# Side-chain replacements in a minibinder against glutaredoxin

The target is glutaredoxin, a small protein of the thioredoxin fold, and the binder is a 79-residue miniprotein.

Target sequence: MDNTIKKIKEQIKKNLIILYMKGSPEHPKCGFSAQISQILCNSGFRFAYIDVLENPDIRLKLPEFANWPTFPQLWINGNLIGGCDIVTQMHKNGELIPLISNALKSATPNE

Starting design: DYRDLKRLTIEELKDDIADTKEMLERAKRGEISPTLYAVYGGKAYPEPIENMEEERQKIIKGIELLISLYEKFLKEKEQ

Folding the sequences together gives this model.
Amino acid sequence: MDNTIKKIKEQIKKNLIILYMKGSPEHPKCGFSAQISQILCNSGFRFAYIDVLENPDIRLKLPEFANWPTFPQLWINGNLIGGCDIVTQMHKNGELIPLISNALKSATPNE
Amino acid sequence: DYRDLKRLTIEELKDDIADTKEMLERAKRGEISPTLYAVYGGKAYPEPIENMEEERQKIIKGIELLISLYEKFLKEKEQ
């Protein structure tokens, strides 16, 4: 059993919105990570992040687990939404906020 | 910035190996940081580490695996 995969499963389960990125929202280490984290910060929703440059086990294993080769990766309600390009397009189309809002409704105990 | 190991140049791979080895030495010294942060109210708040030794061992194992993978790819590229 892979302890890193177990950790990733717990992270995406416990955190409704989680961003795996390079750097932090305050000090992003790539332009793609900077862009997606700024969209999330401006949204006003609480979210979690993990800096994969400080967590090389996750950096190695998450692409295989997700079947998605790059960072950043935005996960909502245990589902991979996409990277910077997809999330930016959803934001421009007005689709991101409704997606998060619907996920919040679905996270009630009696779903 | 894209990190597909097959796409890295030899110099990029060597730089990544050196950086990752420094992370390993810091982790061995107990210099580790929280894995997950929560962002709200314009600030980031670290999730506390409940078991520092267990977390340190997980970090060390992950770094060692990554170094091994990098070195395998480096050897293949240099042949």

All structures here are computed models, and every binding outcome is a prediction drawn from them rather than a measurement.

The starting design lays its first strand alongside a target strand, with binder Y37 and V39 making backbone hydrogen bonds to target Y49 and F47, respectively. Binder Y40 rests against target R46. In the preceding loop, binder L36 covers target A48 and I50, while binder T35 touches I50 and hydrogen bonds to target N55. Two helices extend the interface: binder M23, on helix 2, meets target E54 and P56, and binder L66, on helix 3, meets target P56 and L60.

Each variant is built on and compared with the baseline, the best design up to that point.

## 1. D1->F + G62->H

The D1->F + G62->H variant is predicted to bind the target worse than the starting design. Binder D1 only grazes target F71, whereas the phenylalanine settles on target L60. On helix 3, the histidine turns a glancing contact with target D57 into packing and a hydrogen bond. These added contacts do not explain the decline, and neither replacement is kept.

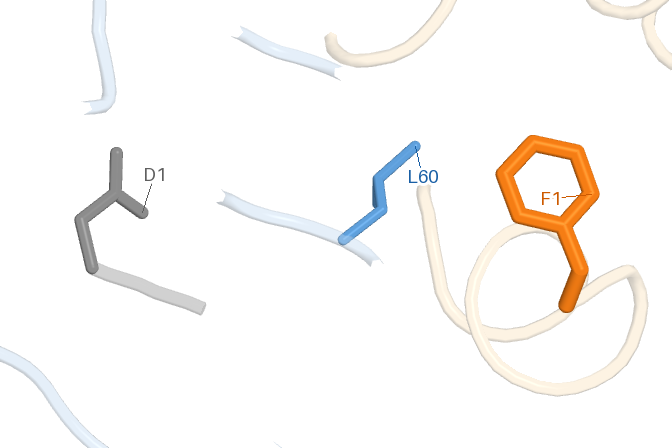
D1->F near target L60, with the old binder laid onto the new pose, the old side chain in gray, the new one in orange and the target in blue. Dashes in these pictures mark polar contacts in a single prediction; the text counts only contacts that most of the models share.

## 2. D1->I + Y37->I

For the D1->I + Y37->I variant, the predicted strength of binding shrinks sharply. No reliable pose emerges, so there are no new contacts to read. Losing the ring of binder Y37, which lies against target Y49, may undermine the strand pairing, but the replacement at the N-terminus could also contribute.

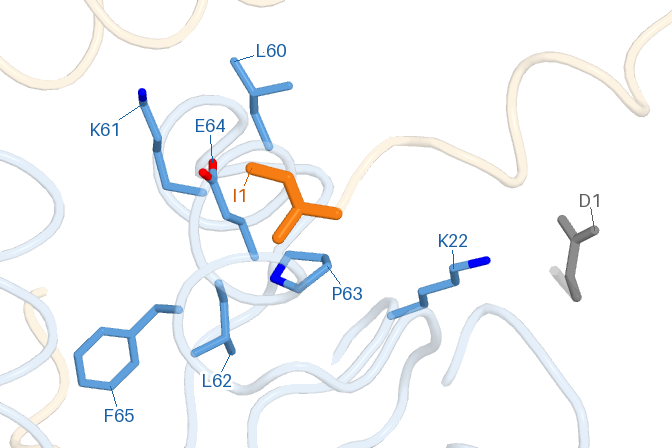
D1->I, with the variant laid onto the earlier pose, near target K22 and L60 through F65.

## 3. I63->Y

With I63->Y on the binder, predicted affinity increases greatly over the baseline. The isoleucine on helix 3 has no lasting contact with the target, while the tyrosine lies against target P56 and hydrogen bonds to the backbone of target L53. Aromatic faces pack well against proline rings, which probably accounts for much of the gain.

Binder I59 also reaches target P56 as binder M23 and L66 leave it, and binder Y70 gains a hydrogen bond to target R59. This variant becomes the baseline.

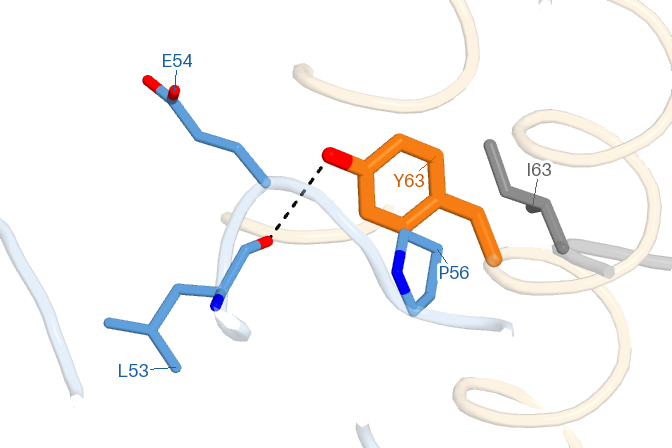
I63->Y beside target L53, E54 and P56.

## 4. G62->R

The G62->R variant is predicted to bind the target far worse. The glycine only skims target P56 and L60. The arginine forms a salt bridge with target D57, but also brings its positive charge close to target K7. The pose shifts, separating binder I59 from target P56 and breaking a salt bridge between binder D4 and target R59. Together with the histidine variant, this suggests that position 62 has little room for a large side chain.

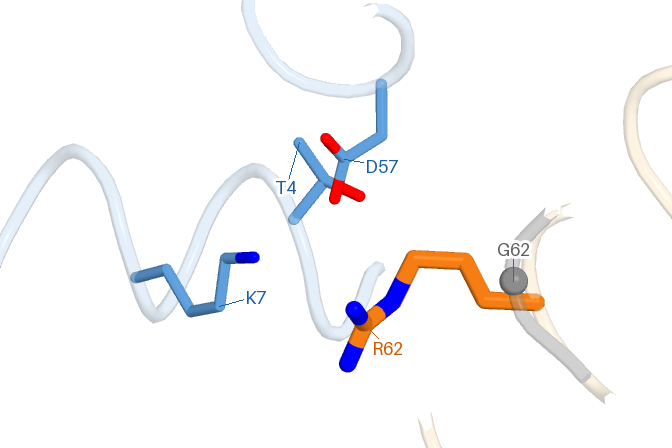
G62->R with target T4, K7 and D57, the old binder laid onto the new pose.

## 5. Y63->L

For the Y63->L variant, the computed strength of binding falls steeply. Leucine cannot make the side-chain hydrogen bond to target L53 and scarcely reaches target P56. The binder shifts, returning its M23 and L66 to that proline, while its Y2, R3 and D4 lose their respective contacts with target L60, P69 and R59. Hydrophobicity alone appears insufficient at position 63.

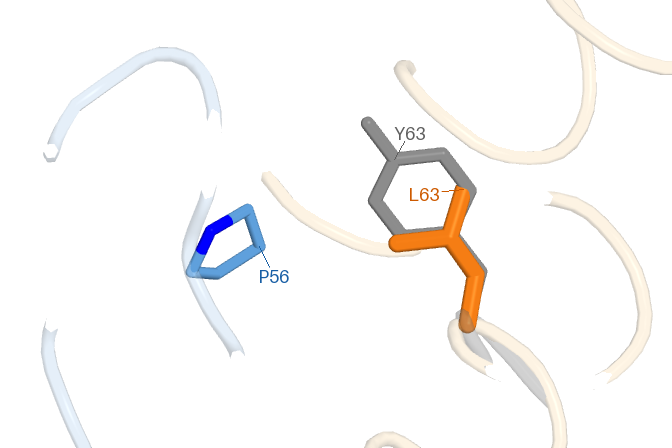
Y63->L next to target P56, with the old binder superposed on the new pose.

## 6. Y63->Q + L69->M

With Y63->Q + L69->M on the binder, predicted affinity decreases relative to the baseline. Glutamine preserves both the hydrogen bond to the target L53 backbone and contact with target P56. Farther along helix 3, methionine packs against target L60, which the leucine only brushes, but binder L65 loses that same partner. An amide may be a poor substitute for a broad ring, although the two replacements cannot be separated here.

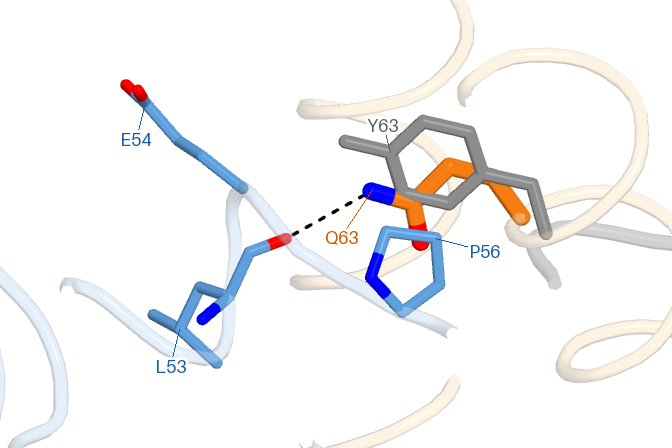
Y63->Q alongside target L53, E54 and P56.

## 7. L65->G

The L65->G variant is expected to bind the target much worse. Binder L65 sits against target L60, and glycine leaves no side chain to do so. The pose moves, and binder Y2, R3 and D4 again lose their partners. The likely cost is lost hydrophobic packing, perhaps compounded by glycine's tendency to destabilize a helix.

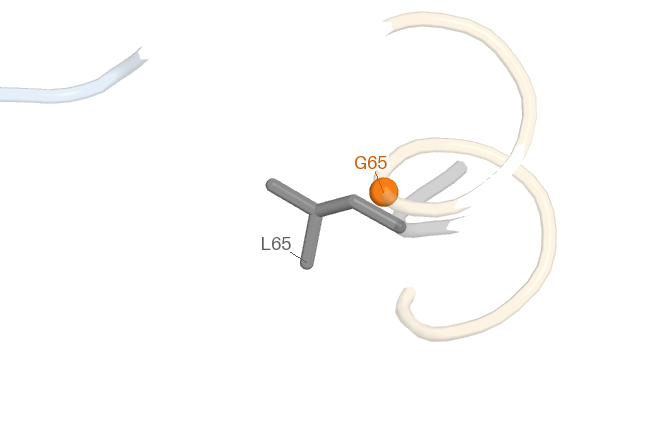
L65->G, with the old binder laid onto the new pose and no target residue near enough to draw.

## 8. R7->K + L66->M

For the R7->K + L66->M variant, the modelled strength of binding shrinks greatly. On helix 1, lysine gives up the arginine's faint contact with target T70. Methionine retains the leucine's contact with target L60 and adds target P56, yet the contacts of binder Y2, R3 and D4 are lost. The local changes do not readily explain so large a drop, and the I63->Y design remains the baseline.

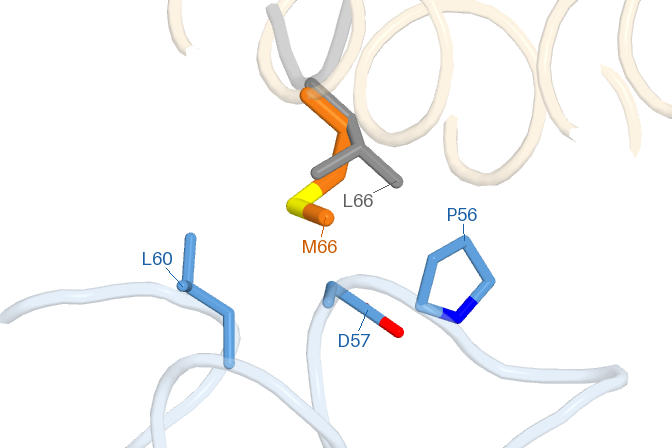
L66->M among target P56, D57 and L60, with the old binder superposed on the new pose.

## 9. Y37->F + V39->N

With Y37->F + V39->N on the binder, predicted affinity drops far below the baseline. The phenylalanine lies against target I50 instead of Y49. The asparagine hydrogen bonds to the backbone of target F47 but lacks valine's packing against F47 and Y49. Both backbone-to-backbone bonds disappear, so disrupted strand pairing is the likely cause, though neither replacement can be singled out.

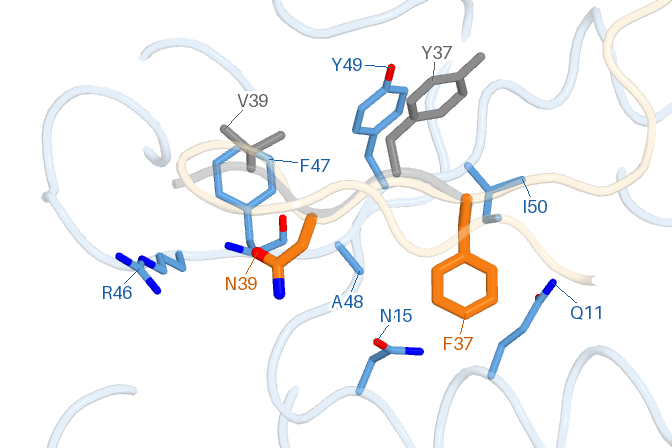
Y37->F and V39->N opposite target R46 through I50, with target Q11 and N15 also drawn.

## 10. V39->Y + I59->R

The V39->Y + I59->R variant is predicted to bind the target better. Tyrosine keeps valine's backbone bond to target F47 and its packing against F47 and Y49, then reaches farther to target P25 and C41. On helix 3, binder R59 trades the isoleucine's contact with target P56 for a salt bridge to target E54 and a hydrogen bond to its backbone.

Elsewhere, binder A44 meets target Y49, and binder D4 meets target P63 and P69. Broader packing, charge pairing or both could explain the gain. The two replacements are carried forward in the new baseline.

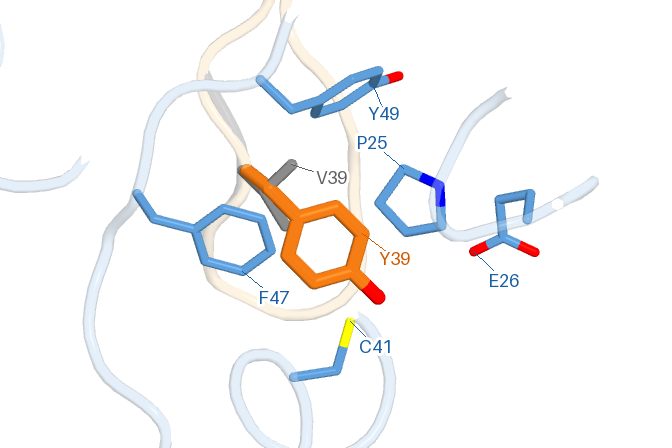
V39->Y among target P25, E26, C41, F47 and Y49.

## 11. E55->Y + Y63->R

For the E55->Y + Y63->R variant, the predicted strength of binding falls sharply. In this baseline, binder Y63 hydrogen bonds to the backbones of target L53 and E54 and covers target P56. Arginine retains only the bond to E54. At binder position 55, tyrosine loses the glutamate's marginal contact with target N55, and the overall pose shifts. The result fits a need for a ring at 63, without isolating it.

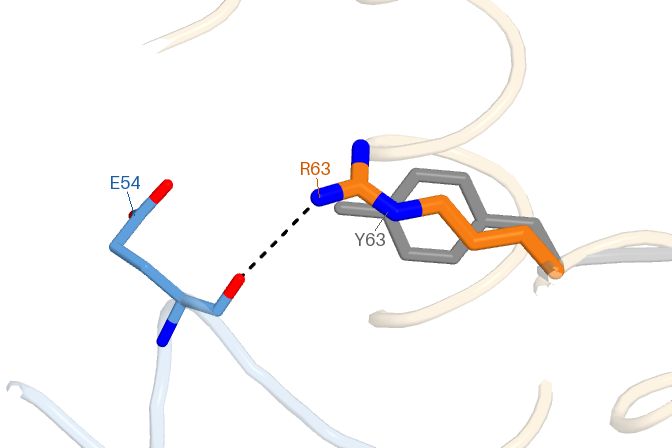
Y63->R near target E54, with the old binder laid onto the new pose.

## 12. R7->Q + L69->Q

With R7->Q + L69->Q on the binder, predicted affinity roughly matches the baseline. Binder R7 rests on target P69, which Q7 only grazes, and Q69 loses the leucine's slight contact with target L60. Both contacts seem dispensable, and the baseline stays as it is.

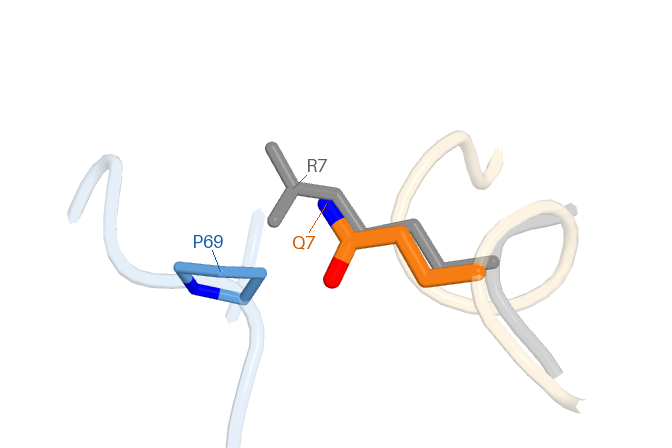
R7->Q beside target P69.

## 13. L5->N

The L5->N variant is predicted to bind the target worse. Binder L5, on helix 1, only brushes target R59 and L60, and asparagine makes no lasting contact. Binder Y2 comes off target L60, and binder D16 takes over from D4 in the salt bridge with target R59. The leucine may act indirectly, by positioning the binder's N-terminal segment.

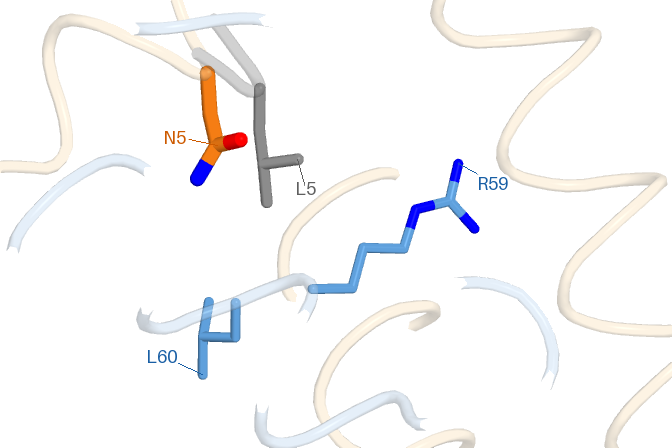
L5->N near target R59 and L60.

## 14. R7->Q

For the R7->Q variant, the predicted strength of binding persists at about the baseline level. Made alone, this replacement again reduces the packing against target P69 to a light touch, supporting the idea that the arginine contributes little. It is not carried forward.

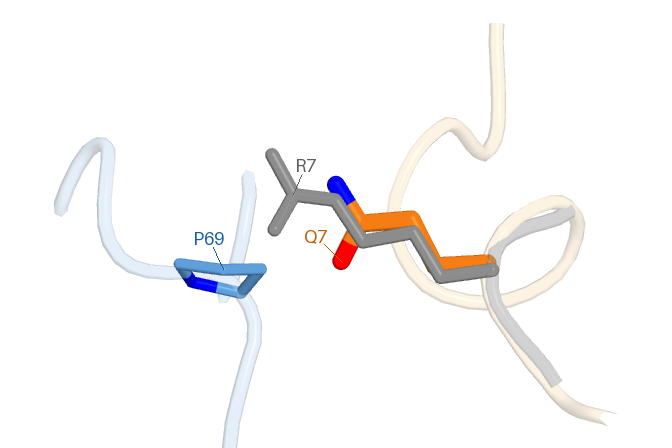
The single replacement R7->Q with target P69.

## 15. L5->Y

With L5->Y on the binder, computed affinity decreases from the baseline. Despite its size, tyrosine does not keep even the leucine's faint contacts with target R59 and L60. Binder Y2 loses target L60, and binder D4 loses target R59 and P63. Since a small amide and a large ring both disturb these neighbors, leucine's aliphatic shape probably helps hold them in place.

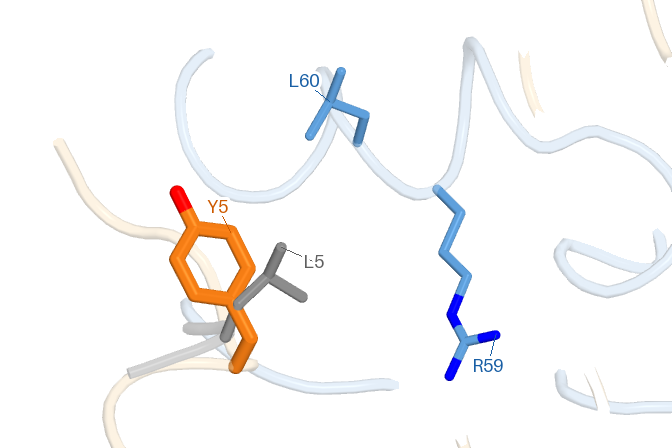
L5->Y near target R59 and L60.

## 16. S33->R + Y63->F

The S33->R + Y63->F variant is predicted to bind the target about as well as the baseline. Phenylalanine loses the tyrosine's hydrogen bonds but lies against target E54 and P56. In the binder loop, R33 packs against target E54, which serine hardly reaches. The ring at 63 thus appears to matter more than its hydroxyl, although the arginine could be offsetting a loss. Neither replacement is kept.

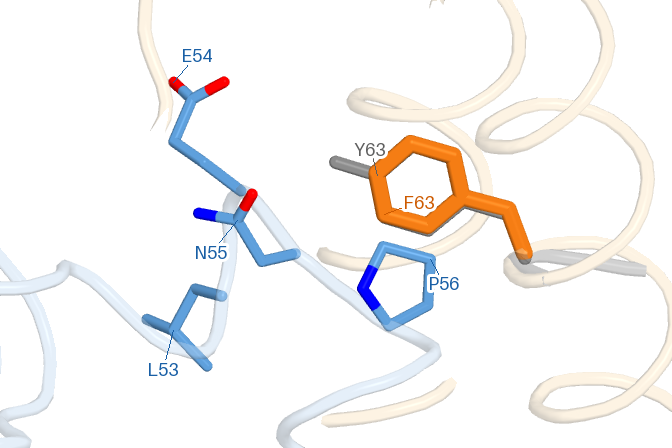
Y63->F alongside target L53, E54, N55 and P56.

## 17. R7->D + S33->K

For the R7->D + S33->K variant, the expected strength of binding holds roughly steady. Aspartate reverses the charge at binder position 7 and loses the contact with target P69. Binder K33 engages target E54 more closely than serine does, through packing and a backbone hydrogen bond. Either both changes matter little or they cancel, and the baseline stands.

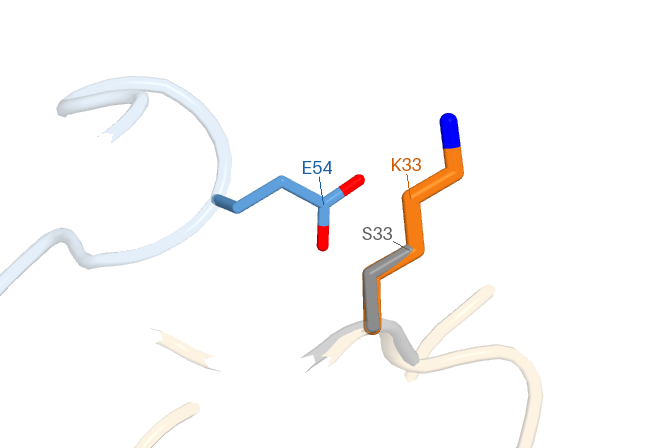
S33->K next to target E54.

## 18. M52->Q

With M52->Q on the binder, predicted affinity is about level with the baseline. Neither side chain at this helix 3 position makes a sustained contact with the target, which presumably explains the tolerance. Methionine stays.

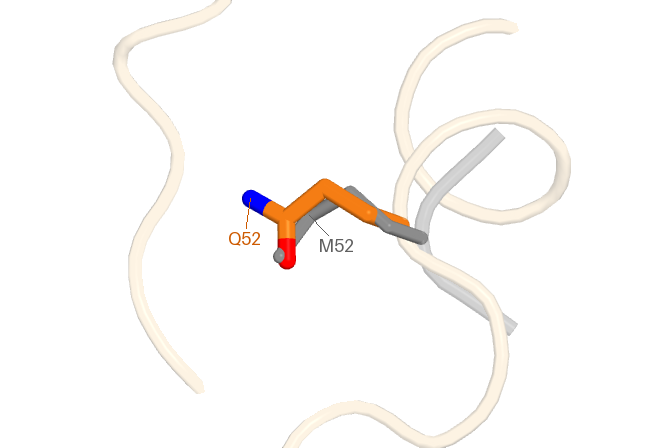
M52->Q, with no target residue close enough to draw.

## 19. L36->D

The L36->D variant is predicted to bind the target worse. Leucine covers target A48 and I50, whereas aspartate only skims target Y49 and I50. Neighboring binder T35 also loses its packing against I50, and the salt bridge from binder D4 to target R59 breaks. A short, charged side chain is probably ill suited to this nonpolar patch, and the replacement is not kept.

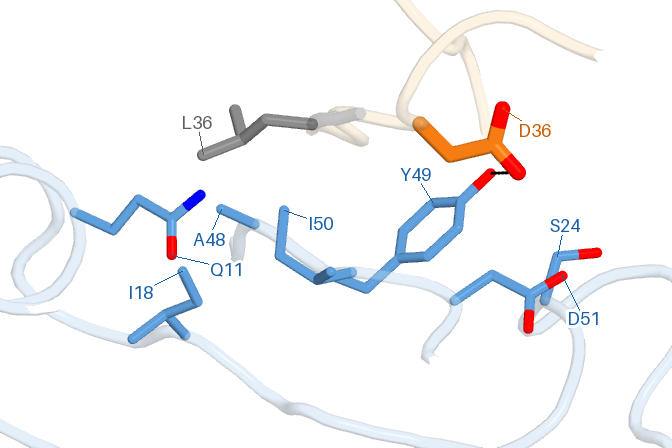
L36->D facing target A48 through D51, with target Q11, I18 and S24 also drawn.

## The final design and what the target favors

The best design overall is variant 10, which carries V39->Y + I59->R + I63->Y relative to the start. It is predicted to bind far better than the starting design, and its interface is modelled with confidence.

Final sequence: DYRDLKRLTIEELKDDIADTKEMLERAKRGEISPTLYAYYGGKAYPEPIENMEEERQKRIKGYELLISLYEKFLKEKEQ

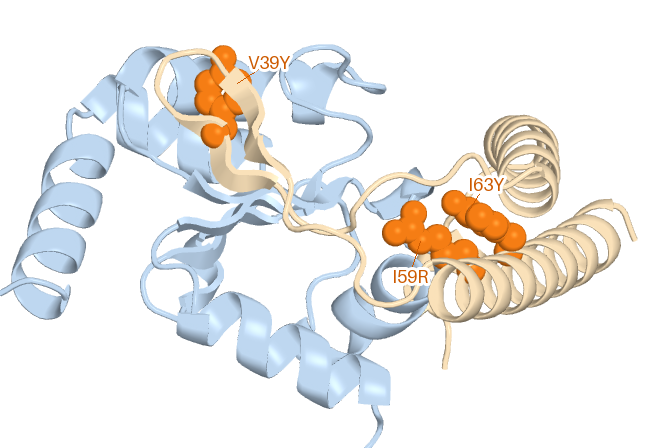
The whole final complex, with the target in pale blue, the binder in pale orange and the side chains that differ from the start as orange spheres.

The predictions favor a binder that holds two neighboring surfaces. The first is the target strand from F47 to I50, paired backbone to backbone with binder positions 37 and 39. The favored arrangement has tyrosine at both, the one at 39 extending to target P25 and C41, and a hydrophobic leucine at 36 over target A48 and I50.

The second is the largely helical stretch from target L53 to L60. Here the clearest preference is an aromatic ring at binder position 63 against target P56, with tyrosine the best supported and phenylalanine a plausible alternative. Leucines at binder 65 and 66 cover target L60. Arginine at binder 59 complements target E54, though its benefit cannot be separated from that of Y39. Leucine at binder 5 appears to help keep binder Y2 on target L60 and binder D4 paired with target R59.

The predictions disfavor nonaromatic residues at binder position 63, bulk at 62, glycine at 65, aspartate at 36 and changes that break the strand pairing. Positions 7, 33 and 52 look comparatively tolerant. An added contact is not enough in itself, since several variants gain one while losing established contacts elsewhere and are predicted to bind worse.